Designing a minibinder against a bacterial DNA-binding protein

This site posed a problem of mixed chemistry. Exposed aromatic and aliphatic side chains lay among acidic and basic ones on the target's helices and loops, so a binder had to cover greasy surface without burying charges that lacked partners. The target was a bacterial DNA-binding protein, or possibly one domain of it.

Target sequence: MAMSKKVVKNWLALAEYDFETAKAMMKSGRYLYVAFTCQQTIEKALKALYVKEKEETPPYTHNLIRLAEELSIGKQIDEETNRFLERLNSYYIQSRYTEEIYQISKSLDKKSAQEILSKTGELFKWLKKHV

The starting design was a helical minibinder of 94 residues.

Starting sequence: DEEAEELFRDLREFRRLLIEAEEEDEAGILELLIIVDEFGEFFMANGGDVSADNAEDFVEFVRSQGPYSEEELERFAEFYRAFFSFRERNRRRR

Backbone model:
């Protein structure tokens, strides 16, 4: 019980760290990294909820849909939010030398990065209310 | 709580210094962000109880998690050691 609350707080602190990173990257015009760190923000927020609800170590996965589906809040997520989670899933990068990096970077501009950051902030705020 | 907050404050400052040092190297910045993410997972896997002595434990954790080359894993070890050296310097200044 007390250990679970500490673990939940630590997952949230990591999520906050990533969200601050996303905002810093937005200010510096590094839109790929806005998208990547927004994915990380939501992943860690979902892992915080996982620990709160299950009192277990979250699975080591970067798939936001898979994490959300295991949680009670998964039933509250509408179609638009599910599409956003799928979009964020595509921004997780495991290697710095992939064609994916080029394609993602090519598809992102200031406007799309601002949209991603805004939607991430709203979703993050909503997820935090459930912790 | 306060220990985790201090660690994350130190991590934020260390990351900022490293990004400034990389200038316009996109691959280097991405690698840094990947390493910081894995460090966070390792931190959580160890219940928030990590120290300067755990660099090799961190490397083994990361090795089990993804398809990283030995060269990449060495950079994870370098990050870990450098971060805890940075933290030690910060404690002395306080």
């Amino acid at each position: 019980m007390a250990m679970s609350k500490k673990v939940v707080k630590n997952w949230l602190a990591l999520a906050e760290y990533d969200f601050e990173t996303a905002k810093a990257m937005m200010k510096s015009g590094r839109y790929l990294y806005v998208a990547f760190t927004c994915q990380q923000t939501i992943e860690k927020a979902l892992k915080a909820l996982y620990v709160k609800e299950k009192e277990e170590t979250p699975p080591y996965t970067h798939n936001l849909i898979r994490l959300a589906e295991e949680l009670s809040i998964g039933k509250q997520i509408d179609e638009e939010t599910n599409r956003f989670l799928e979009r964020l899933n595509s921004y997780y990068i495991q290697s710095r030398y992939t064609e994916e990096i080029y394609q993602i970077s090519k598809s992102l501009d200031k406007k799309s990065a601002q949209e991603i950051l805004s939607k991430t902030g709203e979703l993050f705020k909503w997820l935090k209310k459930h912790v | 709580d306060e220990e985790a907050e201090e660690l994350f404050r130190d991590l934020r400052e260390f990351r900022r210094l490293l990004i400034e040092a990389e200038e316009e190297d996109e691959a280097g910045i991405l690698e840094l962000l990947i390493i910081v993410d894995e460090f966070g997972e390792f931190f959580m896997a160890n219940g928030g109880d990590v120290s300067a002595d755990n660099a090799e434990d961190f490397v083994e954790f990361v090795r089990s998690q993804g398809p990283y080359s030995e060269e990449e894993l060495e950079r994870f070890a370098e990050f870990y050691r450098a971060f805890f050296s940075f933290r030690e310097r910060n404690r002395r200044r306080r």

All structures and binding outcomes here were computed, and none was measured. Each step made substitutions in the baseline, meaning the best design so far, and was compared with it. Substitutions always refer to the binder.

Step 1. A27E/D37S/M44L was predicted to impair engagement with the target. Binder D37 had formed a salt bridge with target K44, although it also lay near the acidic target E43. Serine gave up both interactions and hydrogen-bonded to target Q40. Binder L44 kept methionine's contacts with target N10, W11 and L14 but missed V7, while position 27 stayed peripheral. The lost salt bridge was a plausible cost, though it was not tested alone. The baseline stood.

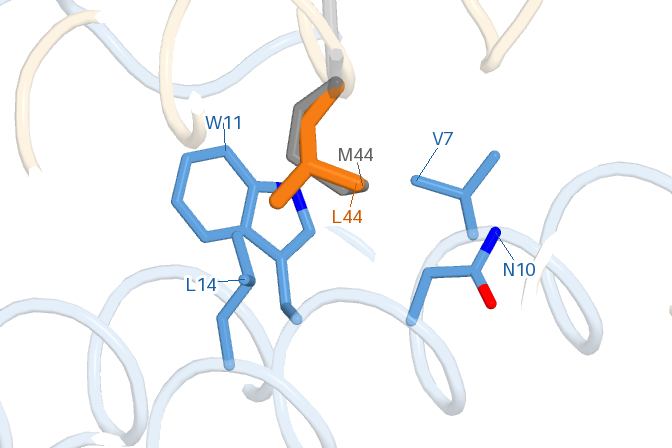
M44L is shown beside target V7, N10, W11 and L14, with the old side chain gray, the new one orange and target residues blue, as in all close-ups. Here and below, any dashes link polar atoms that lie close in one sampled model; the discussion ignores those that don't recur across predictions.

Step 2. In the E26R/M44P variant, predicted recognition of the target was far poorer. No reliable pose emerged, so any explanation had to rest on the old contacts. Binder E26 had paired with target R30 and hydrogen-bonded to target Y33, and arginine would bring like charges together there. Proline at 44 would probably distort the binder's second helix where it met target W11 and L14. Neither substitution was kept.

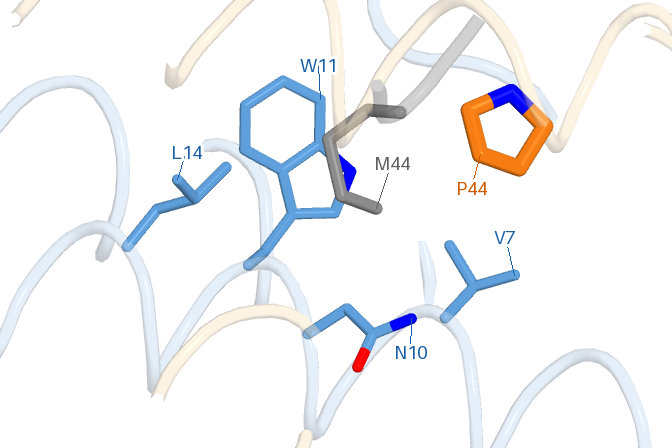
M44P is laid onto the earlier design's pose, near target V7, N10, W11 and L14.

Step 3. With F8N/L11F/L30F in place, modelled binding was weaker than for the baseline. Binder F8 had rested on target A13 and L14, which the small, polar asparagine only grazed. Binder F11 met target L14 instead of Y17. Binder F30 gained target F36 but lost R96, and the salt bridge from binder E26 to target R30 disappeared. The added rings may not have repaid the loss of nonpolar cover at position 8. The variant was dropped.

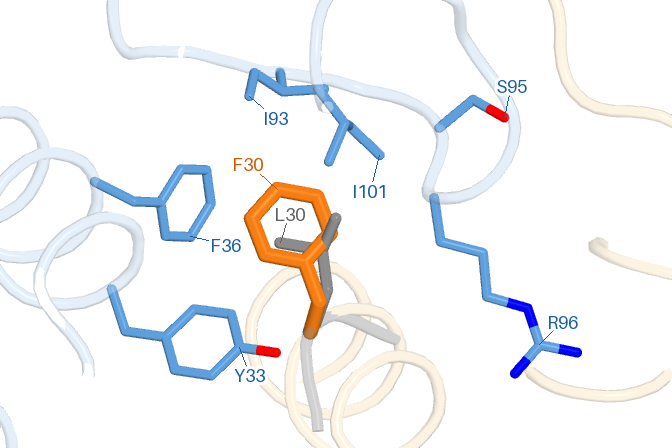
L30F is shown among target Y33, F36, I93, S95, R96 and I101.

Step 4. The E31D/E41R/F43Y variant was predicted to bind less tightly than the baseline. Shortening binder E31 to aspartate broke its salt bridge with target R96. Binder E41 had lain against target W11 and Y60 and paired with K47. Arginine instead paired with target E43 and hydrogen-bonded to H62, but sat near the positive K44 and K47. Binder Y43 added a hydrogen bond to target N10, while binder E38 lost one to target Y60. The new polar contacts apparently did not offset the losses, and the baseline remained.

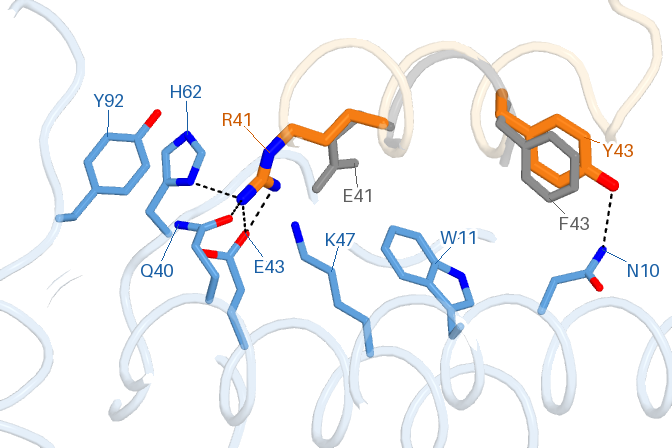
E41R and F43Y are shown with target N10, W11, Q40, E43, K47, H62 and Y92.

Step 5. Carrying R12Y/M44L, the binder formed a far stronger predicted interaction than the baseline did. Binder R12 had leaned on target Y17. Tyrosine covered both L14 and Y17 and hydrogen-bonded to target D18, a natural use of a ring tipped with a hydroxyl. Binder L44 again met target N10, W11 and L14. Elsewhere, binder L30 gained target F36, while binder E26 lost its salt bridge to target R30. The new contacts pointed to tyrosine, but neither substitution was isolated. Both entered the new baseline.

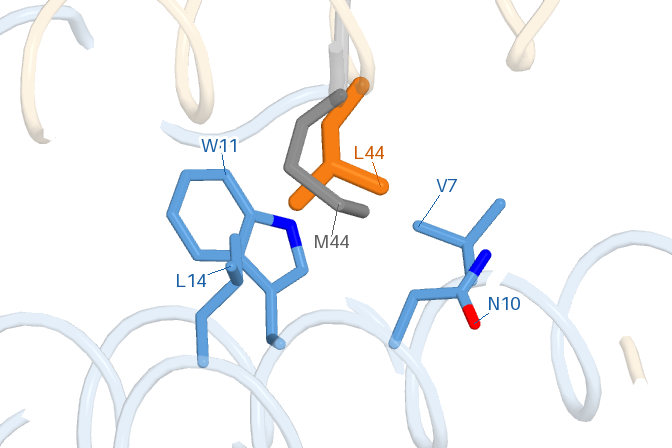
M44L is shown against target V7, N10, W11 and L14.

Step 6. Y12M/A27E/G66S seemed, in the predictions, to hurt binding badly. Methionine at 12 stayed on target Y17, with a backbone hydrogen bond, but lost L14 and the bond to D18. Binder S66 hydrogen-bonded to target Y60, and position 27 remained marginal. Binder E72 also lost a salt bridge to target R96. The result fitted a useful role for tyrosine's ring and hydroxyl, without proving it, and Y12 stayed.

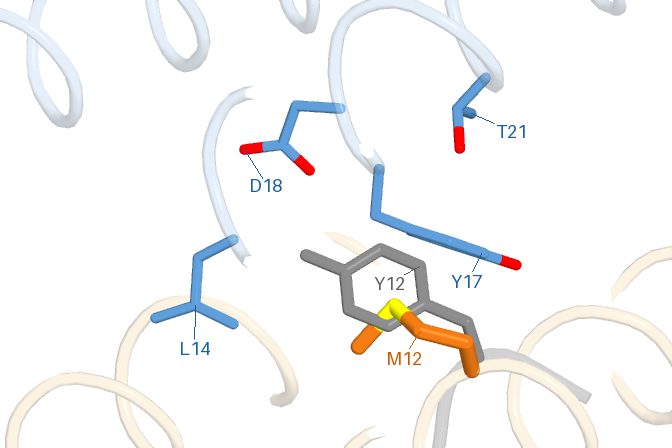
Y12M is shown near target L14, Y17, D18 and T21.

Step 7. When the binder took on Y12W/G66Y, its engagement with the target was expected to suffer. Tryptophan kept target Y17 but, like methionine, lost L14 and D18, suggesting that an aromatic ring alone was not enough. Binder Y66 settled against target Q94 and S95, and binder I34 and E38 gained contacts with that same loop. The salt bridge from binder E72 to target R96 vanished again, another possible cost. The baseline was unchanged.

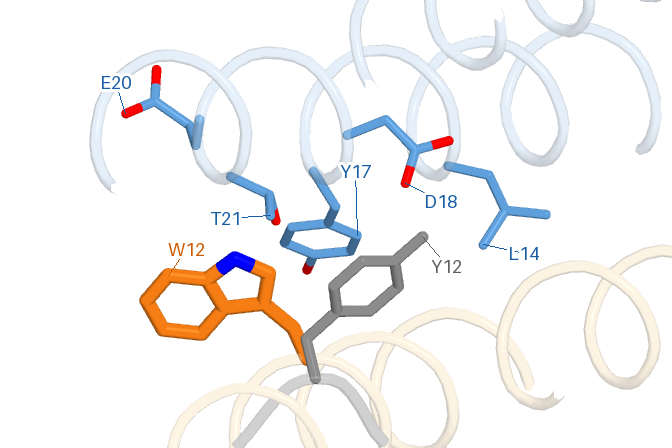
Y12W is shown near target L14, Y17, D18, E20 and T21.

Step 8. In the D25E/F43Q/Y68L variant, computed recognition was far poorer, and the binder could not be placed with confidence. The three original residues had only brushed target Y33, N10 and Q94, respectively, so direct contacts did not explain the decline. The two aromatic side chains may have supported the binder's own fold. All three originals were retained.

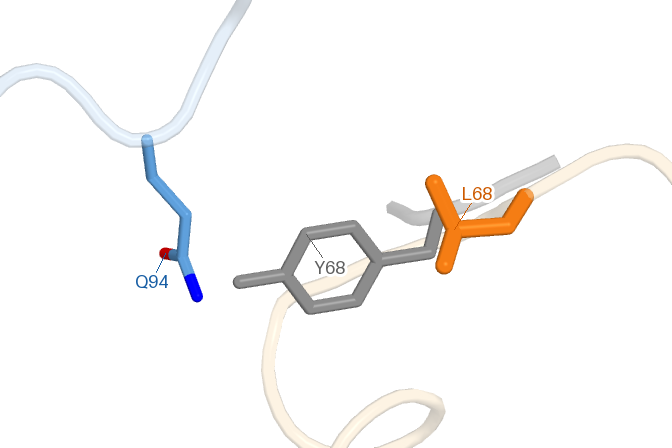
Y68L is laid onto the earlier design's pose, beside target Q94.

Step 9. With D1K/R9I in place, predicted binding was much weaker than for the baseline. Binder D1 had lain at the fringe of target K6, and lysine found no consistent partner. Position 9 only skimmed target Y17 with either side chain. Repulsion between the lysines was conceivable, but such faint contacts could not account for so large a change. The pair was discarded.

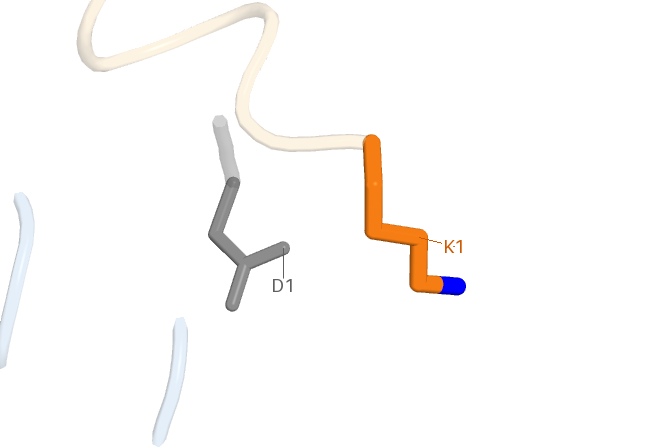
D1K is shown with the old binder laid onto the new pose, and no target residue is close enough to be drawn.

Step 10. The I34T/L44Y variant was modelled to bind far less tightly than the baseline. Binder I34 had nestled against target F36 and Q94, whereas the smaller, more polar threonine made only glancing contacts. Tyrosine at 44 reached target V7 and W11 but left N10 and L14. Binder F8 also slipped off target N10 and A13, perhaps because of the added bulk nearby. Two hydrophobic patches were disturbed at once, so their shares were unclear. The baseline held.

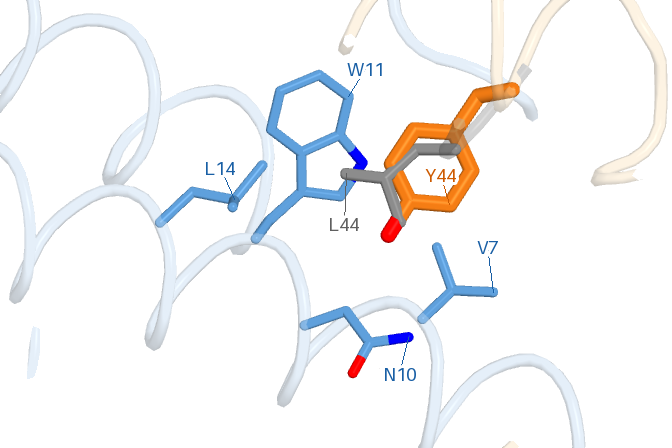
L44Y is shown with target V7, N10, W11 and L14.

Step 11. Carrying E38Y/R75L, the binder made a weaker predicted interaction than the baseline. Binder E38 had lain against target Y60 and hydrogen-bonded to it, while tyrosine merely approached target Y92 and Q94. Leucine at 75 removed a positive charge from beside target R96, which might have been expected to help. However, binder E72 lost its salt bridge to that arginine. Either lost polar contact could have mattered, and the variant was set aside.

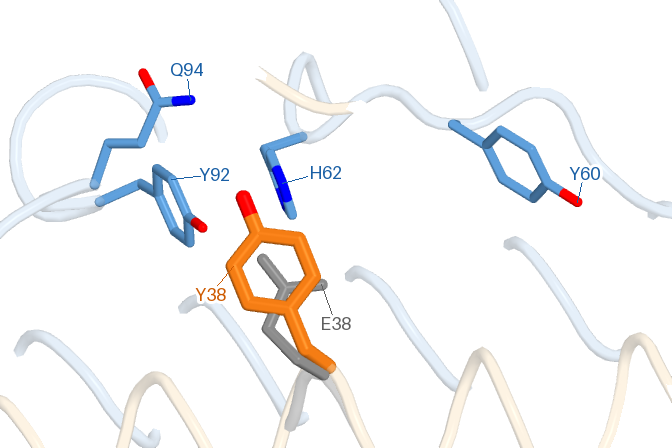
E38Y is shown with target Y60, H62, Y92 and Q94.

Step 12. A27G/E31V/E38F appeared to do great harm to computed binding. Phenylalanine at 38 abandoned target Y60, as tyrosine had. Valine at 31 still touched target R96 but could not pair with its charge. Glycine at 27 had no lasting contact and may have loosened the binder's helix. Losing two partnered glutamates offered a reasonable explanation, and none of these substitutions went forward.

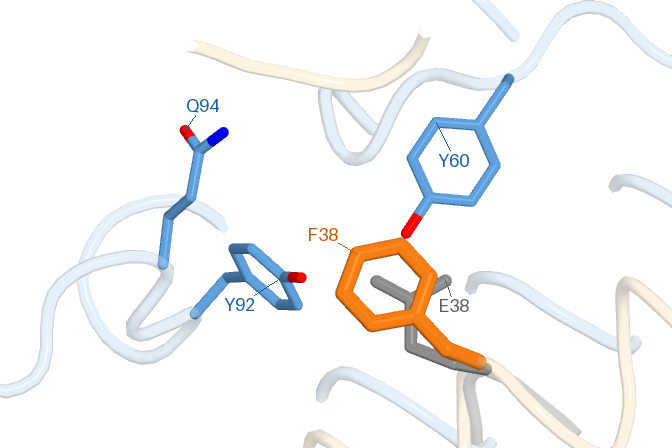
E38F is shown near target Y60, Y92 and Q94.

Step 13. If the binder took on I29Y/E31Y, the prediction was for severely impaired engagement. Binder Y29 kept isoleucine's contact with target Y33 and added R30. Binder Y31 still lay against target R96, with a hydrogen bond replacing the salt bridge. That made a third replacement of E31 to lose the charge pair in a poorer variant, although the contacts hardly explained the size of this drop. The baseline was kept.

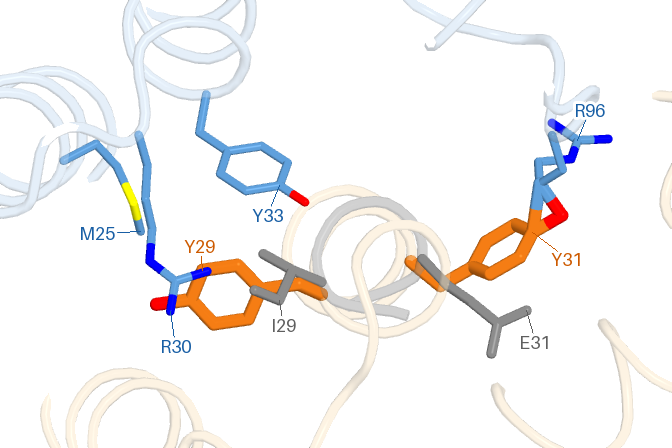
I29Y and E31Y are shown with target M25, R30, Y33 and R96.

Step 14. In the F8H/E26Q/L33D variant, modelled recognition was far poorer, with no dependable pose. Binder F8 had covered target N10, A13, L14 and Y17, and binder L33 had fitted against target Y33, F36 and T37. Histidine would make the first patch more polar, and aspartate would push a charge into the second, probably at a high cost in lost hydration. Binder E26 had offered only a backbone-mediated hydrogen bond with target Y33, which glutamine could in principle keep. The variant was rejected.

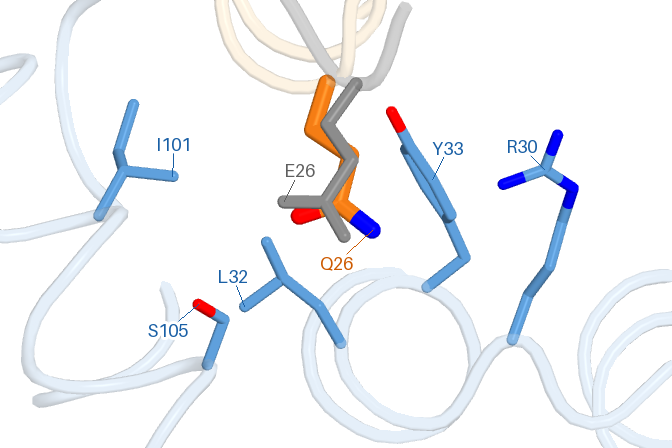
E26Q is shown with target R30, L32, Y33, I101 and S105.

Step 15. With E5Q/A45R/Q65N in place, predicted binding was stronger than for the baseline. Binder A45 had made no regular contact. Arginine stretched across target T57 and Y60 and hydrogen-bonded to the backbone of P58 and P59, despite the nearby positive K47. Proline backbones offer carbonyl acceptors, which suit arginine's donors. Binder Q5 remained peripheral, N65 kept the contact with target Y60, and binder P67 gained target Q94. Arginine was the likeliest contributor, though untested alone, and all three substitutions joined the baseline.

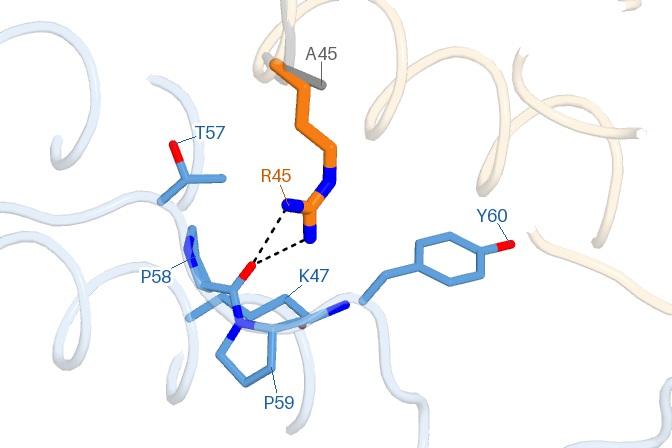
A45R is shown with target K47, T57, P58, P59 and Y60.

Step 16. The I29L/L30V variant was expected to bind less tightly than the new baseline. Leucine at 29 preserved the contact with target Y33. Valine at 30 kept target I101 and touched Y33 and I93, but lost F36, while binder L33 lost target T37. The shorter, beta-branched valine may have fitted this hydrophobic patch less well. The baseline carried on.

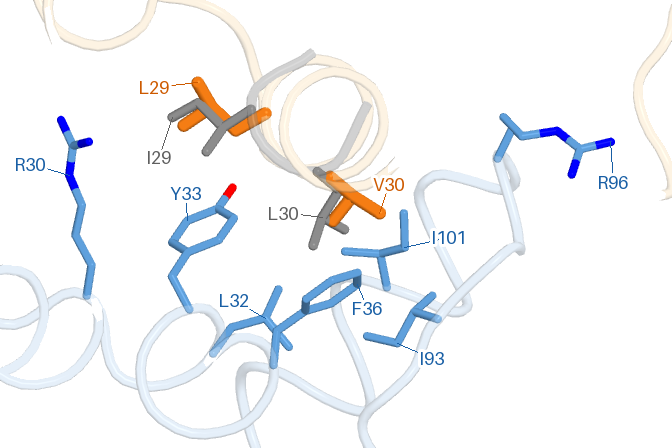
L30V and I29L are shown among target R30, L32, Y33, F36, I93, R96 and I101.

Step 17. Carrying R9Q/D37H/E41Q, the binder formed a far weaker predicted interaction, and its position was uncertain. Binder D37 had paired with target K44 and hydrogen-bonded to Y92, while binder E41 had paired with target K47. Binder R9 had scarcely reached target Y17. Removing both acids would relieve repulsion from target E43, but their lysine partners probably mattered more. These substitutions were not adopted.

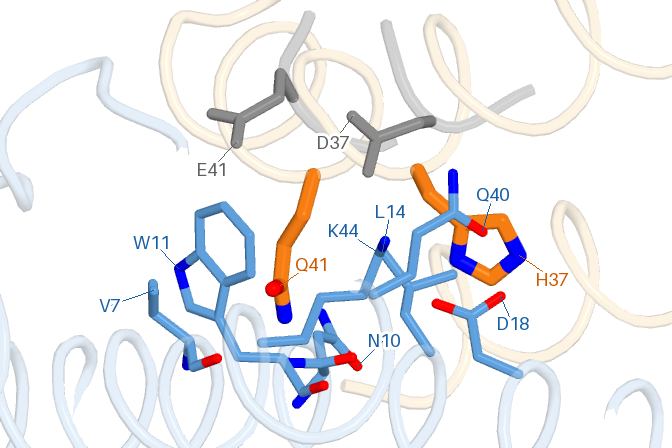
D37H and E41Q are laid onto the earlier design's pose, with target V7, N10, W11, L14, D18, Q40 and K44.

The best design overall came from step 15 and carried E5Q/R12Y/M44L/A45R/Q65N. It was predicted to bind far better than the start, with a confidently modelled interface.

Final sequence: DEEAQELFRDLYEFRRLLIEAEEEDEAGILELLIIVDEFGEFFLRNGGDVSADNAEDFVEFVRSNGPYSEEELERFAEFYRAFFSFRERNRRRR

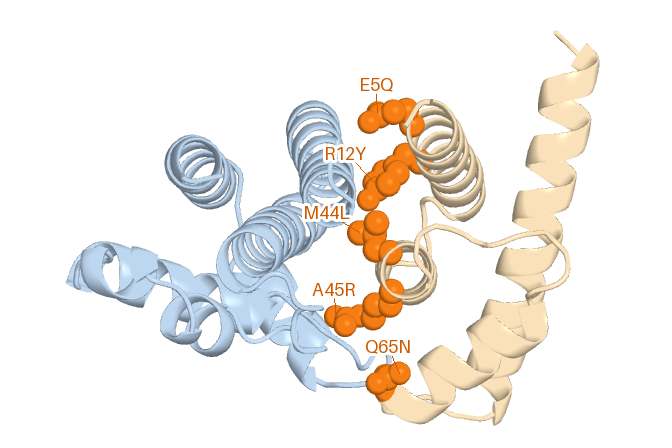
The whole final complex is shown with the target pale blue, the binder pale orange and the side chains that differ from the start as orange spheres.

The predictions favored nonpolar cover on two target patches, with the caveat that every substitution was tested in company. Around target W11, L14 and Y17, they favored binder F8, L44 and a tyrosine at 12 that also reached target D18. Around target Y33, F36 and I101, they favored aliphatic side chains at binder I29, L30, L33 and I34.

Among polar contacts, they favored binder D37 and E41 opposite target K44 and K47, glutamate at 31 near target R96, and glutamate at 38 against target Y60. A long hydrogen-bond donor, binder R45, suited the target's loop from T57 to Y60.

The predictions argued against polar or charged side chains in the greasy patches, neutralizing or reversing the partnered acids, and proline or tyrosine at binder position 44. They also counseled care with residues such as binder F43 and Y68, since variants altered only at the interface's edge could still fare much worse.